User: What surface of the target does this nanobody cover? The target is a DUF4440 domain-containing protein from an unclassified Acidovorax.

Target sequence: MPATTDLHHQIRQFFDDFVVAFATFDGFLVAQRYAEPCISLDAQGALRSFHSGQEIAGYFQSVLTTYHGEGCRSCRYRDLEVVSMGALSVLATVSWEILRSDGSVVSGWRESYNLLHSDQGWRVFASTDHAG

Starting nanobody: EVQLLESGGGLVQPGGSLRLSCAASGRTSSIVLMAWFRQAPGKERELVSEIFSDGTINYADSVKGRFTISRDNSKNTLYLQMNSLKPEDTAVYYCNAQKLRGLHFNSYWGQGTLVTVSS

The two are predicted to dock like this:
Amino acid sequence: MPATTDLHHQIRQFFDDFVVAFATFDGFLVAQRYAEPCISLDAQGALRSFHSGQEIAGYFQSVLTTYHGEGCRSCRYRDLEVVSMGALSVLATVSWEILRSDGSVVSGWRESYNLLHSDQGWRVFASTDHAG
Amino acid sequence: EVQLLESGGGLVQPGGSLRLSCAASGRTSSIVLMAWFRQAPGKERELVSEIFSDGTINYADSVKGRFTISRDNSKNTLYLQMNSLKPEDTAVYYCNAQKLRGLHFNSYWGQGTLVTVSS
């Protein structure tokens, strides 16, 4: 890949890695996709902040455990859109689907992520559920 | 999407008992916790008790030993057994549920049921 690299390819890799982390059902692995601090806006307009990796990991462990109990085993994304926001950040948008082992969809939604780039790679510092 | 309806409030004398119910209806899958909150006149809403889907239960210190939370998943109903009631327990009691959507938990509230403890 050229040194300037295809930004879209880098962000696709970020989401591919997120899918892999989700499938482990390990909140610490999912939390590694996130920066500290980070914020989220959910589908009901509630703003939530996280100030540590432990807090993020605990939160996402609860999410993963709930989905696993409902029979979910994986997720996938589609329709990745990337908007560059300077040299160190992007706005990335995907449509998610949460899947059971038979491939049926449990949940689907569209979400945007403010990603920052550092020596650690791309990480989420804000997310917004489109509530659509 | 999720509707919560409380019942069981009323007037009771100090030392008495009441049992509150909260019926959940609508799209109730993925509820990760249900809780009781209360709000006394002139005070902020406070957590009374909560029960997580894994069975973990928490109580506010002021109600430990007197109140018991339970959940009947087959009926999607949350209960609060309130014993040894005190005037300080007088409040509107609200049912709360947190449901998973996407990667976030959304909060739902009932309209509340009034509990009055007085002689």
């Amino acid at each position: 890949m050229p040194a300037t690299t295809d930004l879209h390819h880098q962000i696709r890799q970020f989401f591919d890695d997120f899918v892999v982390a989700f499938a482990t059902f390990d909140g610490f692995l999912v939390a590694q996709r996130y920066a500290e601090p980070c914020i989220s806006l959910d589908a009901q307009g509630a703003l939530r902040s996280f100030h540590s990796g432990q807090e993020i990991a605990g939160y996402f462990q609860s999410v993963l455990t709930t989905y696993h109990g409902e029979g979910c085993r994986s997720c996938r994304y589609r329709d990745l859109e990337v908007v560059s926001m300077g040299a160190l950040s992007v706005l990335a948008t995907v449509s998610w689907e949460i899947l059971r082992s038979d491939g049926s969809v449990v949940s689907g939604w569209r979400e945007s992520y403010n990603l920052l780039h550092s020596d650690q790679g791309w990480r989420v510092f804000a997310s917004t559920d489109h509530a659509g | 999407e999720v509707q919560l309806l409380e019942s069981g409030g009323g007037l009771v004398q100090p030392g008495g008992s009441l049992r509150l119910s909260c019926a959940a209806s609508g799209r109730t899958s993925s509820i990760v916790l249900m809780a009781w909150f209360r709000q006394a006149p002139g005070k902020e809403r406070e957590l009374v008790s909560e029960i997580f889907s894994d069975g973990t239960i928490n109580y506010a210190d002021s109600v430990k030993g007197r109140f018991t939370i339970s959940r009947d998943n087959s009926k999607n109903t949350l209960y609060l057994q309130m014993n040894s009631l005190k005037p300080e327990d007088t409040a509107v009691y609200y049912c709360n549920a947190q449901k998973l959507r996407g990667l976030h938990f959304n909060s739902y509230w009932g309209q509340g049921t009034l509990v009055t403890v007085s002689s």

Model: It covers a helix face and a neighbouring hydrophobic pocket, bordered by polar strands and loops. Every structure and binding outcome here is computed rather than measured, and numbering is sequential along each chain, with no antibody scheme.

CDR3 makes most of the contacts. The binder's Leu100 and Phe105 lie along the target helix running through Tyr59, Val63 and Tyr67, while its Leu103 reaches the target's Phe18, Phe60 and Trp109. From CDR1, Ser30 hydrogen-bonds to target Glu70. This design is the current lead until a mutant beats it.

User: Would one expect the p.Leu100Glu/p.Arg101Gly mutant to bind less well than the current lead?

Model: Yes, far weaker binding is predicted. Leu100 rests against the target's Val63, Thr66 and Tyr67, while Arg101 touches target Ala43 and forms a salt bridge with Asp129. The mutant has no reliable placement. Putting a charge on a largely nonpolar patch and deleting a salt bridge could each be costly, but the pair cannot separate them.

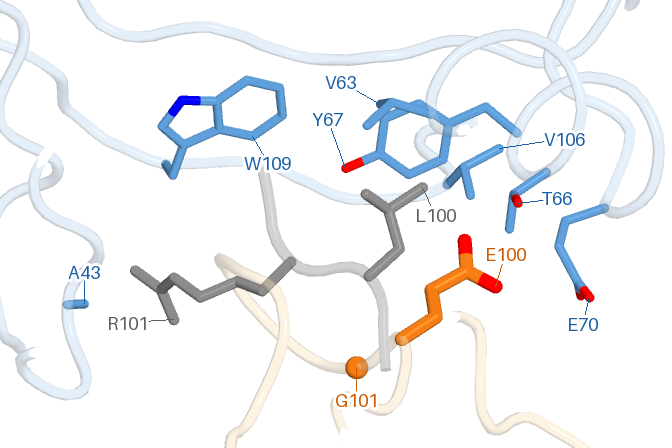
The p.Leu100Glu/p.Arg101Gly site near target Ala43, Val63, Thr66 and Tyr67, with old side chains gray, new ones orange and target residues blue. Dashes in these pictures mark polar contacts in a single prediction; the description keeps to bonds found in a majority of the models.

User: Is p.Gly102Met favourable or unfavourable for binding?

Model: Strongly unfavourable, by prediction. The backbone of Gly102 hydrogen-bonds to target Tyr67, and with methionine the complex becomes uncertain. The loop may lack room for a side chain here, or need a backbone shape that glycine adopts most easily.

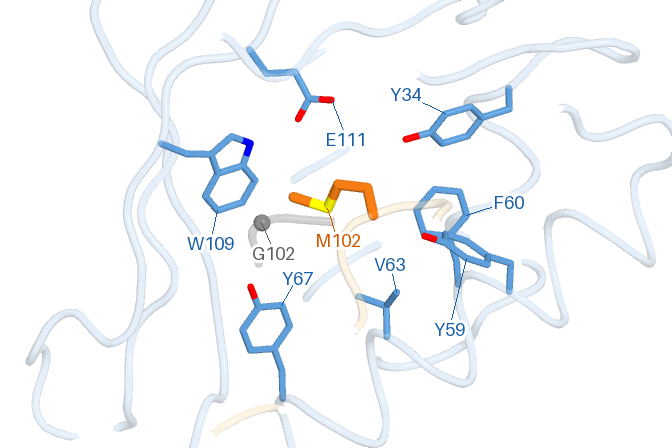
The p.Gly102Met mutant laid onto the earlier pose, near target Tyr59, Val63, Tyr67 and Trp109.

User: Does p.Arg101Tyr leave predicted binding better or worse than the current lead's?

Model: Worse, in the model. No dependable arrangement replaces arginine's contacts with target Ala43 and Asp129. Tyrosine has no positive charge, and its long, rigid side chain may be unable to aim its hydroxyl at the aspartate.

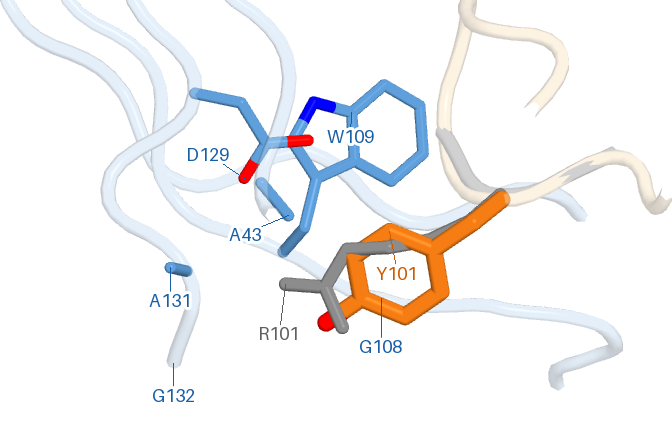
The p.Arg101Tyr substitution beside target Ala43, Trp109 and Asp129.

User: Suppose p.Leu100Gly were introduced. What would happen to binding?

Model: It is predicted to weaken sharply. Glycine has no side chain to cover the target's Val63, Thr66 and Tyr67, and the binder's position becomes unclear. This single substitution suggests that Leu100 matters in itself, through nonpolar contact or by steadying the loop.

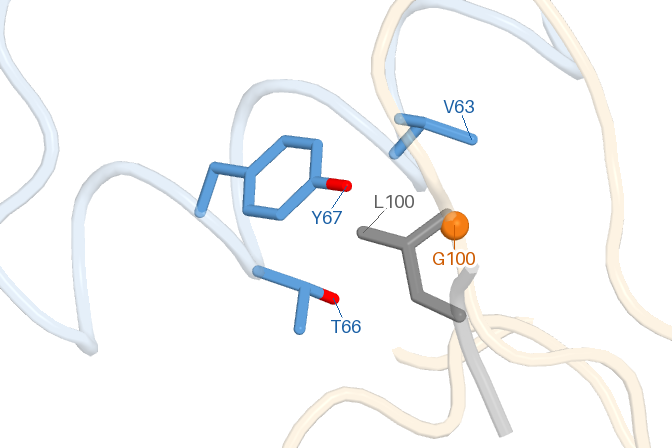
The p.Leu100Gly substitution facing target Val63, Thr66 and Tyr67.

User: I'm considering ordering p.Arg101His. Is it predicted to bind better or worse than the current lead?

Model: Neither; predicted binding is about the same. Histidine keeps the contact with target Ala43 and replaces the salt bridge to Asp129 with a hydrogen bond. A well-placed donor may therefore be enough without a full charge. The current lead retains Arg101.

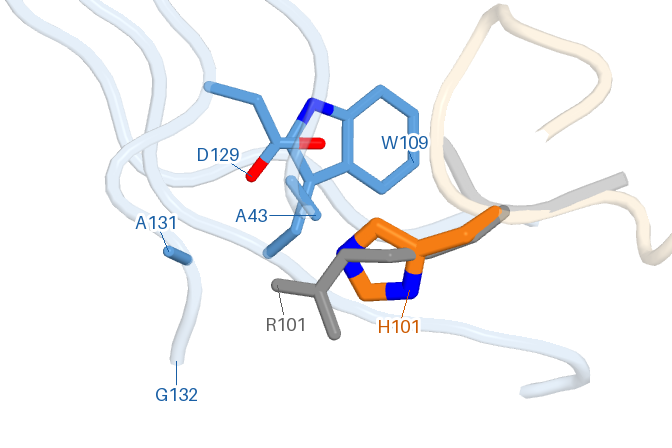
The p.Arg101His substitution between target Ala43 and Asp129.

User: Is weaker binding predicted for p.Ser30Val?

Model: No, comparable binding is expected. Ser30 hydrogen-bonds to target Glu70 through both backbone and side chain, whereas valine simply leans against it. The added nonpolar contact may offset the lost bonds. Serine stays in the current lead.

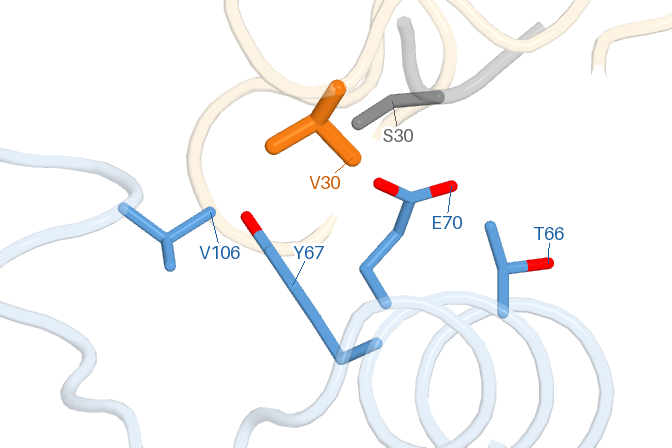
The p.Ser30Val substitution near target Tyr67 and Glu70.

User: Is p.Asn106Asp/p.Tyr108Gln favourable or unfavourable?

Model: It is predicted to be unfavourable. Both original residues touch target Gln44, and the mutant yields no trustworthy complex. The new negative charge might be unwelcome near target Asp42, or the aromatic ring might be missed; neither substitution is isolated.

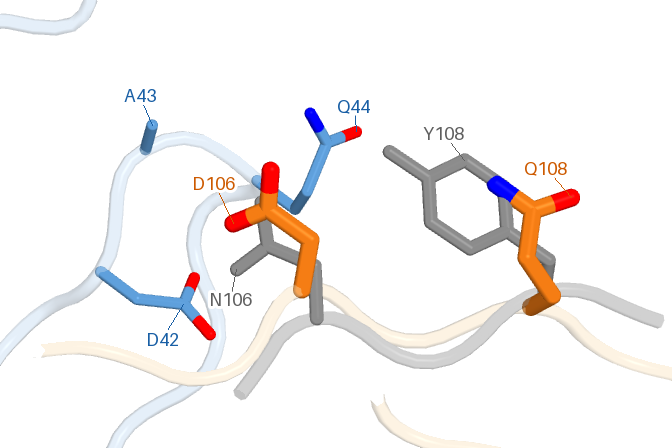
The p.Asn106Asp/p.Tyr108Gln substitutions near target Asp42, Ala43 and Gln44.

User: Tell me whether p.Phe105Leu makes predicted binding better or worse.

Model: Far better, by prediction, and it becomes the current lead. Phe105 touches the target's Tyr59, Ser62 and Val63, with backbone hydrogen bonds to Arg48 and Tyr59. Leucine keeps only the contact and bond with Tyr59.

Elsewhere, the binder's Val32 meets target Ser62, and its Ser53 hydrogen-bonds to Thr66. Target Tyr59 also gains a bond from the Leu103 backbone while losing one from His104. The smaller side chain may let the whole binder settle better against the helix.

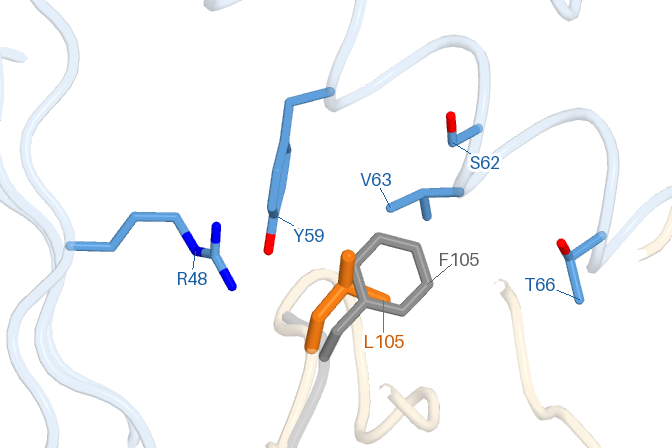
The p.Phe105Leu substitution beside target Arg48, Tyr59, Ser62 and Val63.

User: What would happen if p.Ser30Leu/p.Leu103Phe were added?

Model: Predicted binding improves greatly, so both substitutions join Leu105 in the current lead. Leu30 gives up serine's side-chain bond to target Glu70 but keeps the backbone bond and nestles against Tyr67 and Glu70. Phe103 retains leucine's contacts with the target's Phe18, Phe22, Phe60 and Trp109, plus the backbone bond to Tyr59, and also reaches Trp96 and Ile98. The larger ring plausibly fills this aromatic pocket better, though the gain belongs to the pair.

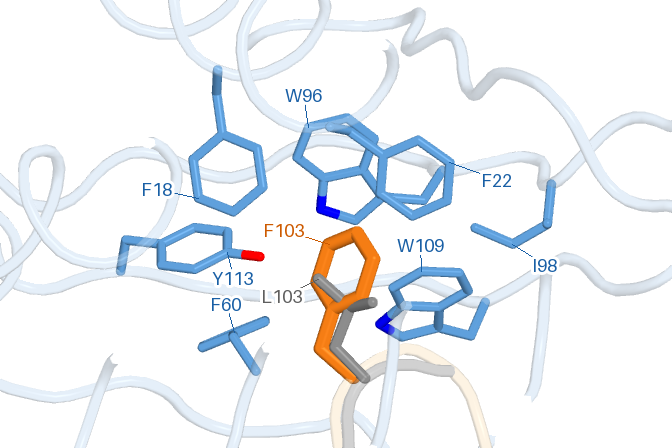
The p.Leu103Phe substitution among target Phe18, Phe22, Phe60, Trp96, Ile98 and Trp109.

User: If I ordered p.Leu100Pro/p.Arg101Met, would it be expected to bind better or worse than the current lead?

Model: Much worse, according to the prediction. Pro100 still meets the target's Thr66 and Tyr67 but loses Val63. Met101 only grazes Tyr67 and Asp129, with no salt bridge. The binder's His104 gains a hydrogen bond to target Asp129 and loses one to Glu111, while Leu30 and Phe103 lose their backbone bonds. Either proline's rigidity or the missing charge could be unsettling the loop.

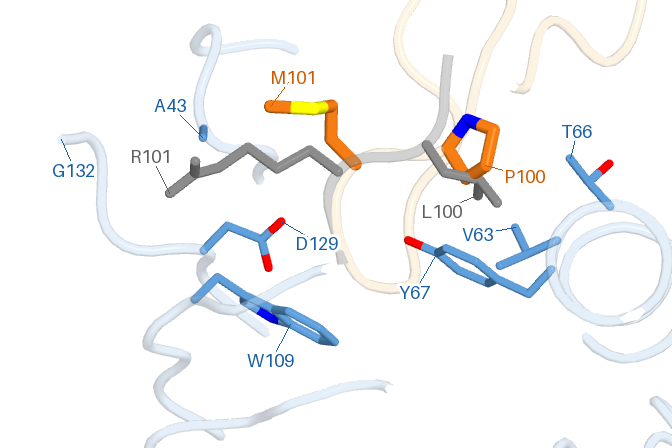
The p.Leu100Pro/p.Arg101Met substitutions near target Val63, Thr66, Tyr67 and Asp129.

User: Should p.Phe52Tyr be expected to bind less well?

Model: No, similar binding is expected. Either ring at this CDR2 position just brushes target Ser62, and the added hydroxyl finds no evident partner. Phe52 remains.

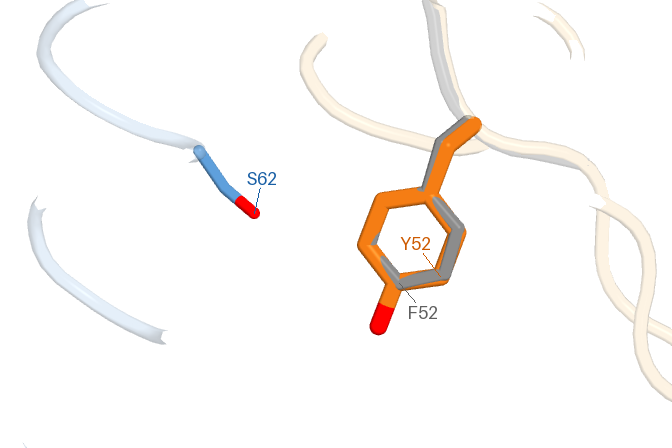
The p.Phe52Tyr substitution beside target Ser62.

User: State whether p.Leu30Asn is favourable or unfavourable.

Model: Very unfavourable, as modelled. Asparagine leaves the target's Tyr67 and Glu70 and hydrogen-bonds to the backbone of Val106 instead. The binder shifts: His104 gains bonds to target Arg48 and Tyr59, but Leu100 loses Val63 and Phe103 loses its bond to Tyr59. Leucine's nonpolar bulk seems to help hold this design in place.

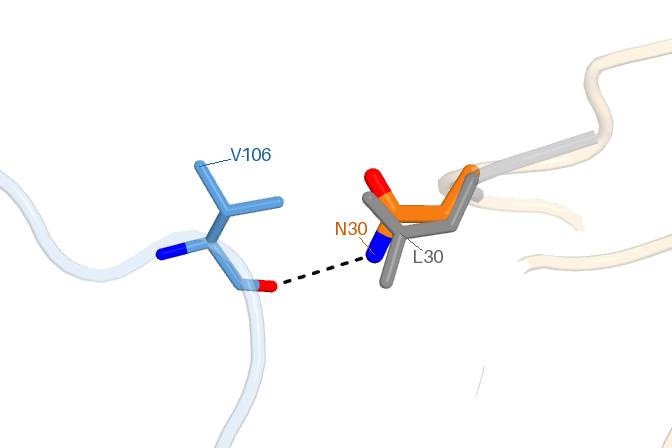
The p.Leu30Asn substitution near target Val106, with the old binder laid onto the new pose.

User: Does p.Leu30Gly leave modelled binding better or worse?

Model: Far worse, in the prediction. Glycine keeps no lasting contact where leucine meets the target's Tyr67 and Glu70. The binder's Val32 and Ser53 move onto Glu70, while Leu100 again loses Val63 and Phe103 its bond to Tyr59. Removing one CDR1 side chain apparently disturbs CDR3 as well.

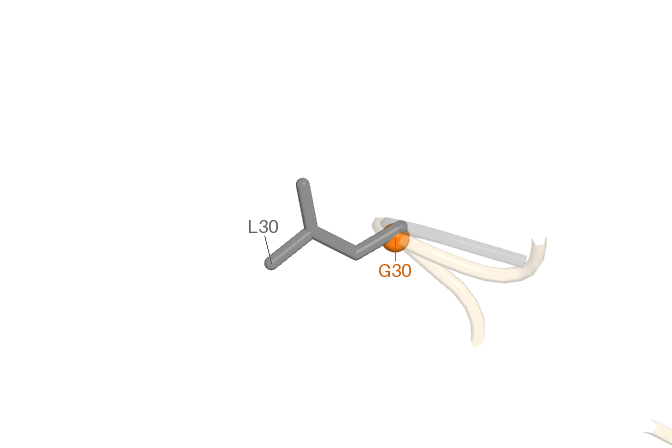
The p.Leu30Gly substitution, with the old binder laid onto the new pose and no target residue near enough to draw.

User: Suppose the binder carried p.Leu30Met/p.Gly102Ser. How would binding change?

Model: It is predicted to fall steeply. Met30 still touches the target's Tyr67 and Glu70 but lacks the backbone bond. Ser102 keeps glycine's bond to Tyr67, touches Trp109 and adds a hydrogen bond to Asp129. Meanwhile, Arg101 loses some contact with target Asp129, Phe103 its bond to Tyr59, and His104 its close fit with Glu111. Serine may be displacing its neighbours, though Met30 could share the blame.

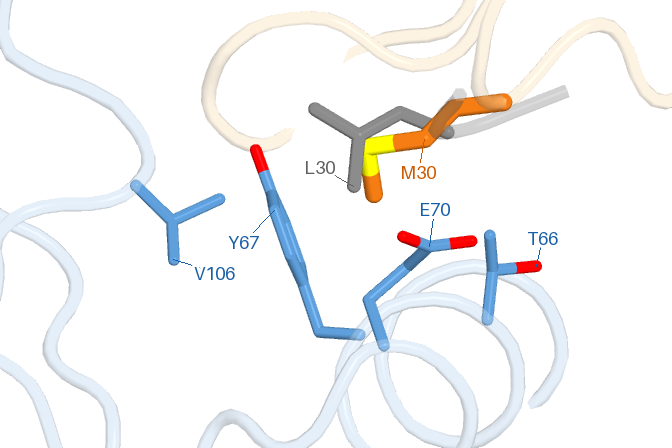
The p.Leu30Met substitution beside target Thr66, Tyr67, Glu70 and Val106.

User: I'm weighing an order for p.Arg101Val. Better or worse than the current lead?

Model: Worse; predicted binding drops a long way. Valine hardly reaches target Asp129, and the salt bridge and Ala43 contact disappear. The binder's Leu30 and Ser107 also lose backbone bonds to target Glu70 and Gln44, respectively. Together with the histidine and tyrosine results, this suggests the position needs a donor that can line up with the aspartate.

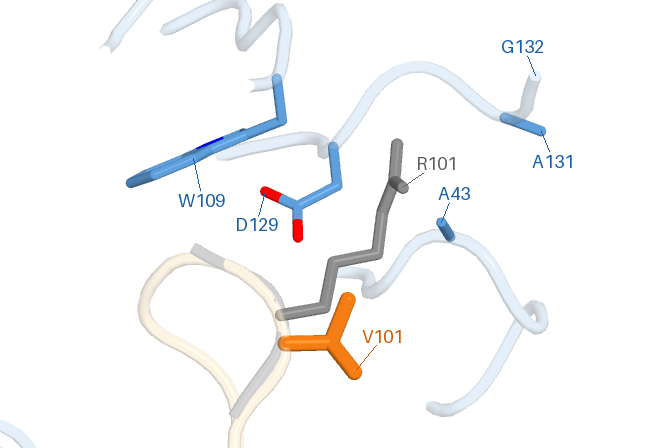
The p.Arg101Val substitution near target Ala43, Trp109 and Asp129.

User: Is p.Ser53Tyr predicted to bind less well than the current lead?

Model: No, better binding is predicted, and Tyr53 enters the current lead. Serine offers one hydrogen bond to target Thr66. Tyrosine lies across Thr66, Gly69 and Glu70, hydrogen-bonding to Glu70 and the Gly69 backbone. The binder's Phe52 also settles against target Ser62, although Leu30 loses its backbone bond to Glu70. A broad ring with a polar tip seems well suited to this end of the helix.

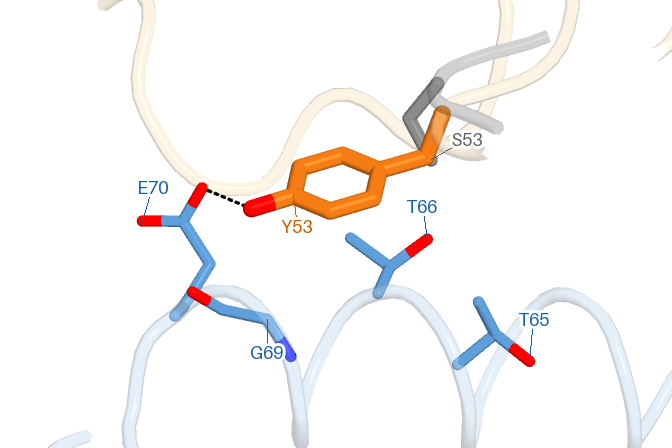
The p.Ser53Tyr substitution beside target Thr66, Gly69 and Glu70.

User: Is p.Tyr53His favourable or unfavourable?

Model: Unfavourable, by prediction. Histidine only skims the target's Thr65 and Thr66, losing tyrosine's bonds to Gly69 and Glu70. The binder's Leu30 regains its backbone bond to Glu70, apparently without making up the difference. The smaller ring probably lacks the reach.

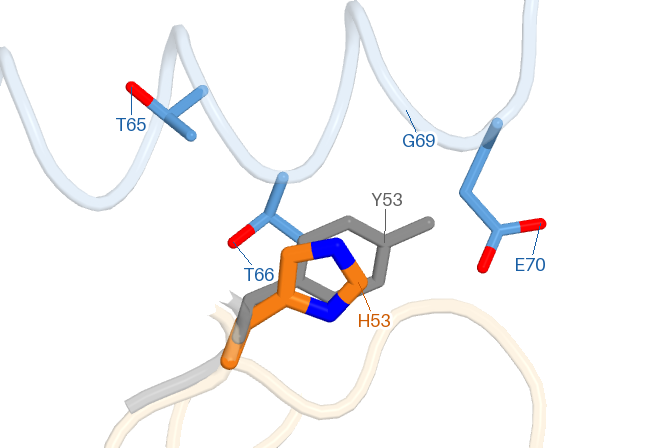
The p.Tyr53His substitution near target Thr65, Thr66, Gly69 and Glu70.

User: Tell me whether p.Tyr53Lys leaves predicted binding better or worse.

Model: Worse, as computed. Lysine forms a salt bridge with target Glu70 but gives up tyrosine's coverage of the helix and its bond to Gly69. The binder's Val32 and Phe52 both lose contact with target Ser62. An exposed charge pair seems a poor exchange for the ring's fit.

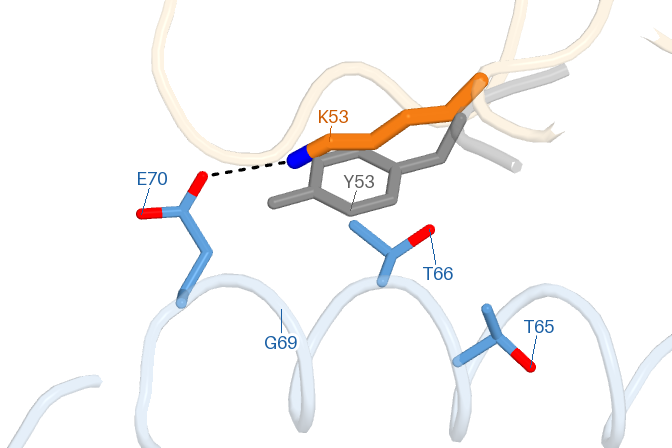
The p.Tyr53Lys substitution near target Thr66, Gly69 and Glu70.

User: Which design comes out best overall?

Model: The one carrying p.Ser30Leu/p.Ser53Tyr/p.Leu103Phe/p.Phe105Leu. It is predicted to bind far better than the starting nanobody, with a confidently modelled interface.

Final sequence: EVQLLESGGGLVQPGGSLRLSCAASGRTSLIVLMAWFRQAPGKERELVSEIFYDGTINYADSVKGRFTISRDNSKNTLYLQMNSLKPEDTAVYYCNAQKLRGFHLNSYWGQGTLVTVSS

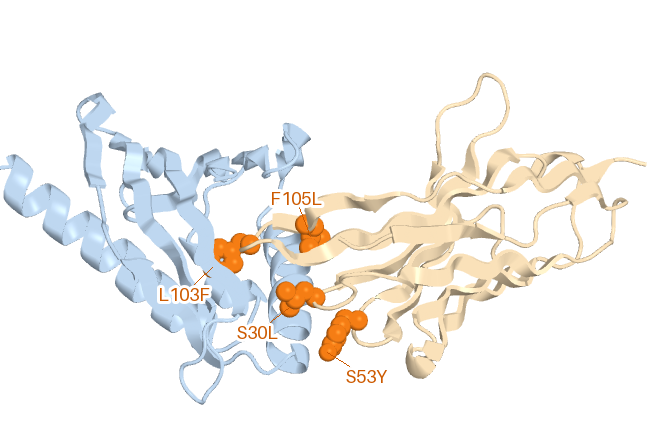
The whole final complex, with the target pale blue, the binder pale orange and side chains that differ from the start as orange spheres.

User: What does this target want from a binder?

Model: The predictions favour a hydrophobic CDR3 core supported by well-aimed polar contacts. Binder Phe103 occupies the target's aromatic pocket, though its benefit appears only alongside Leu30. Leu100 covers target Val63, Thr66 and Tyr67, Gly102 bonds to Tyr67 through its backbone, and leucine suits position 105 better than phenylalanine. Position 101 needs a partner for target Asp129: arginine, or histidine as judged in the starting design.

Outside CDR3, the predictions favour leucine at 30 and tyrosine at 53, which together cover the helix end around target Glu70. Position 52 accepts phenylalanine or tyrosine.

They argue against glycine at 100, glycine or asparagine at 30, valine or tyrosine at 101, methionine at 102, and replacing Tyr53 with histidine or lysine. Changing Asn106 and Tyr108 together also looks costly. Above all, a new hydrogen bond or salt bridge is not predicted to help when it comes at the expense of the surrounding fit.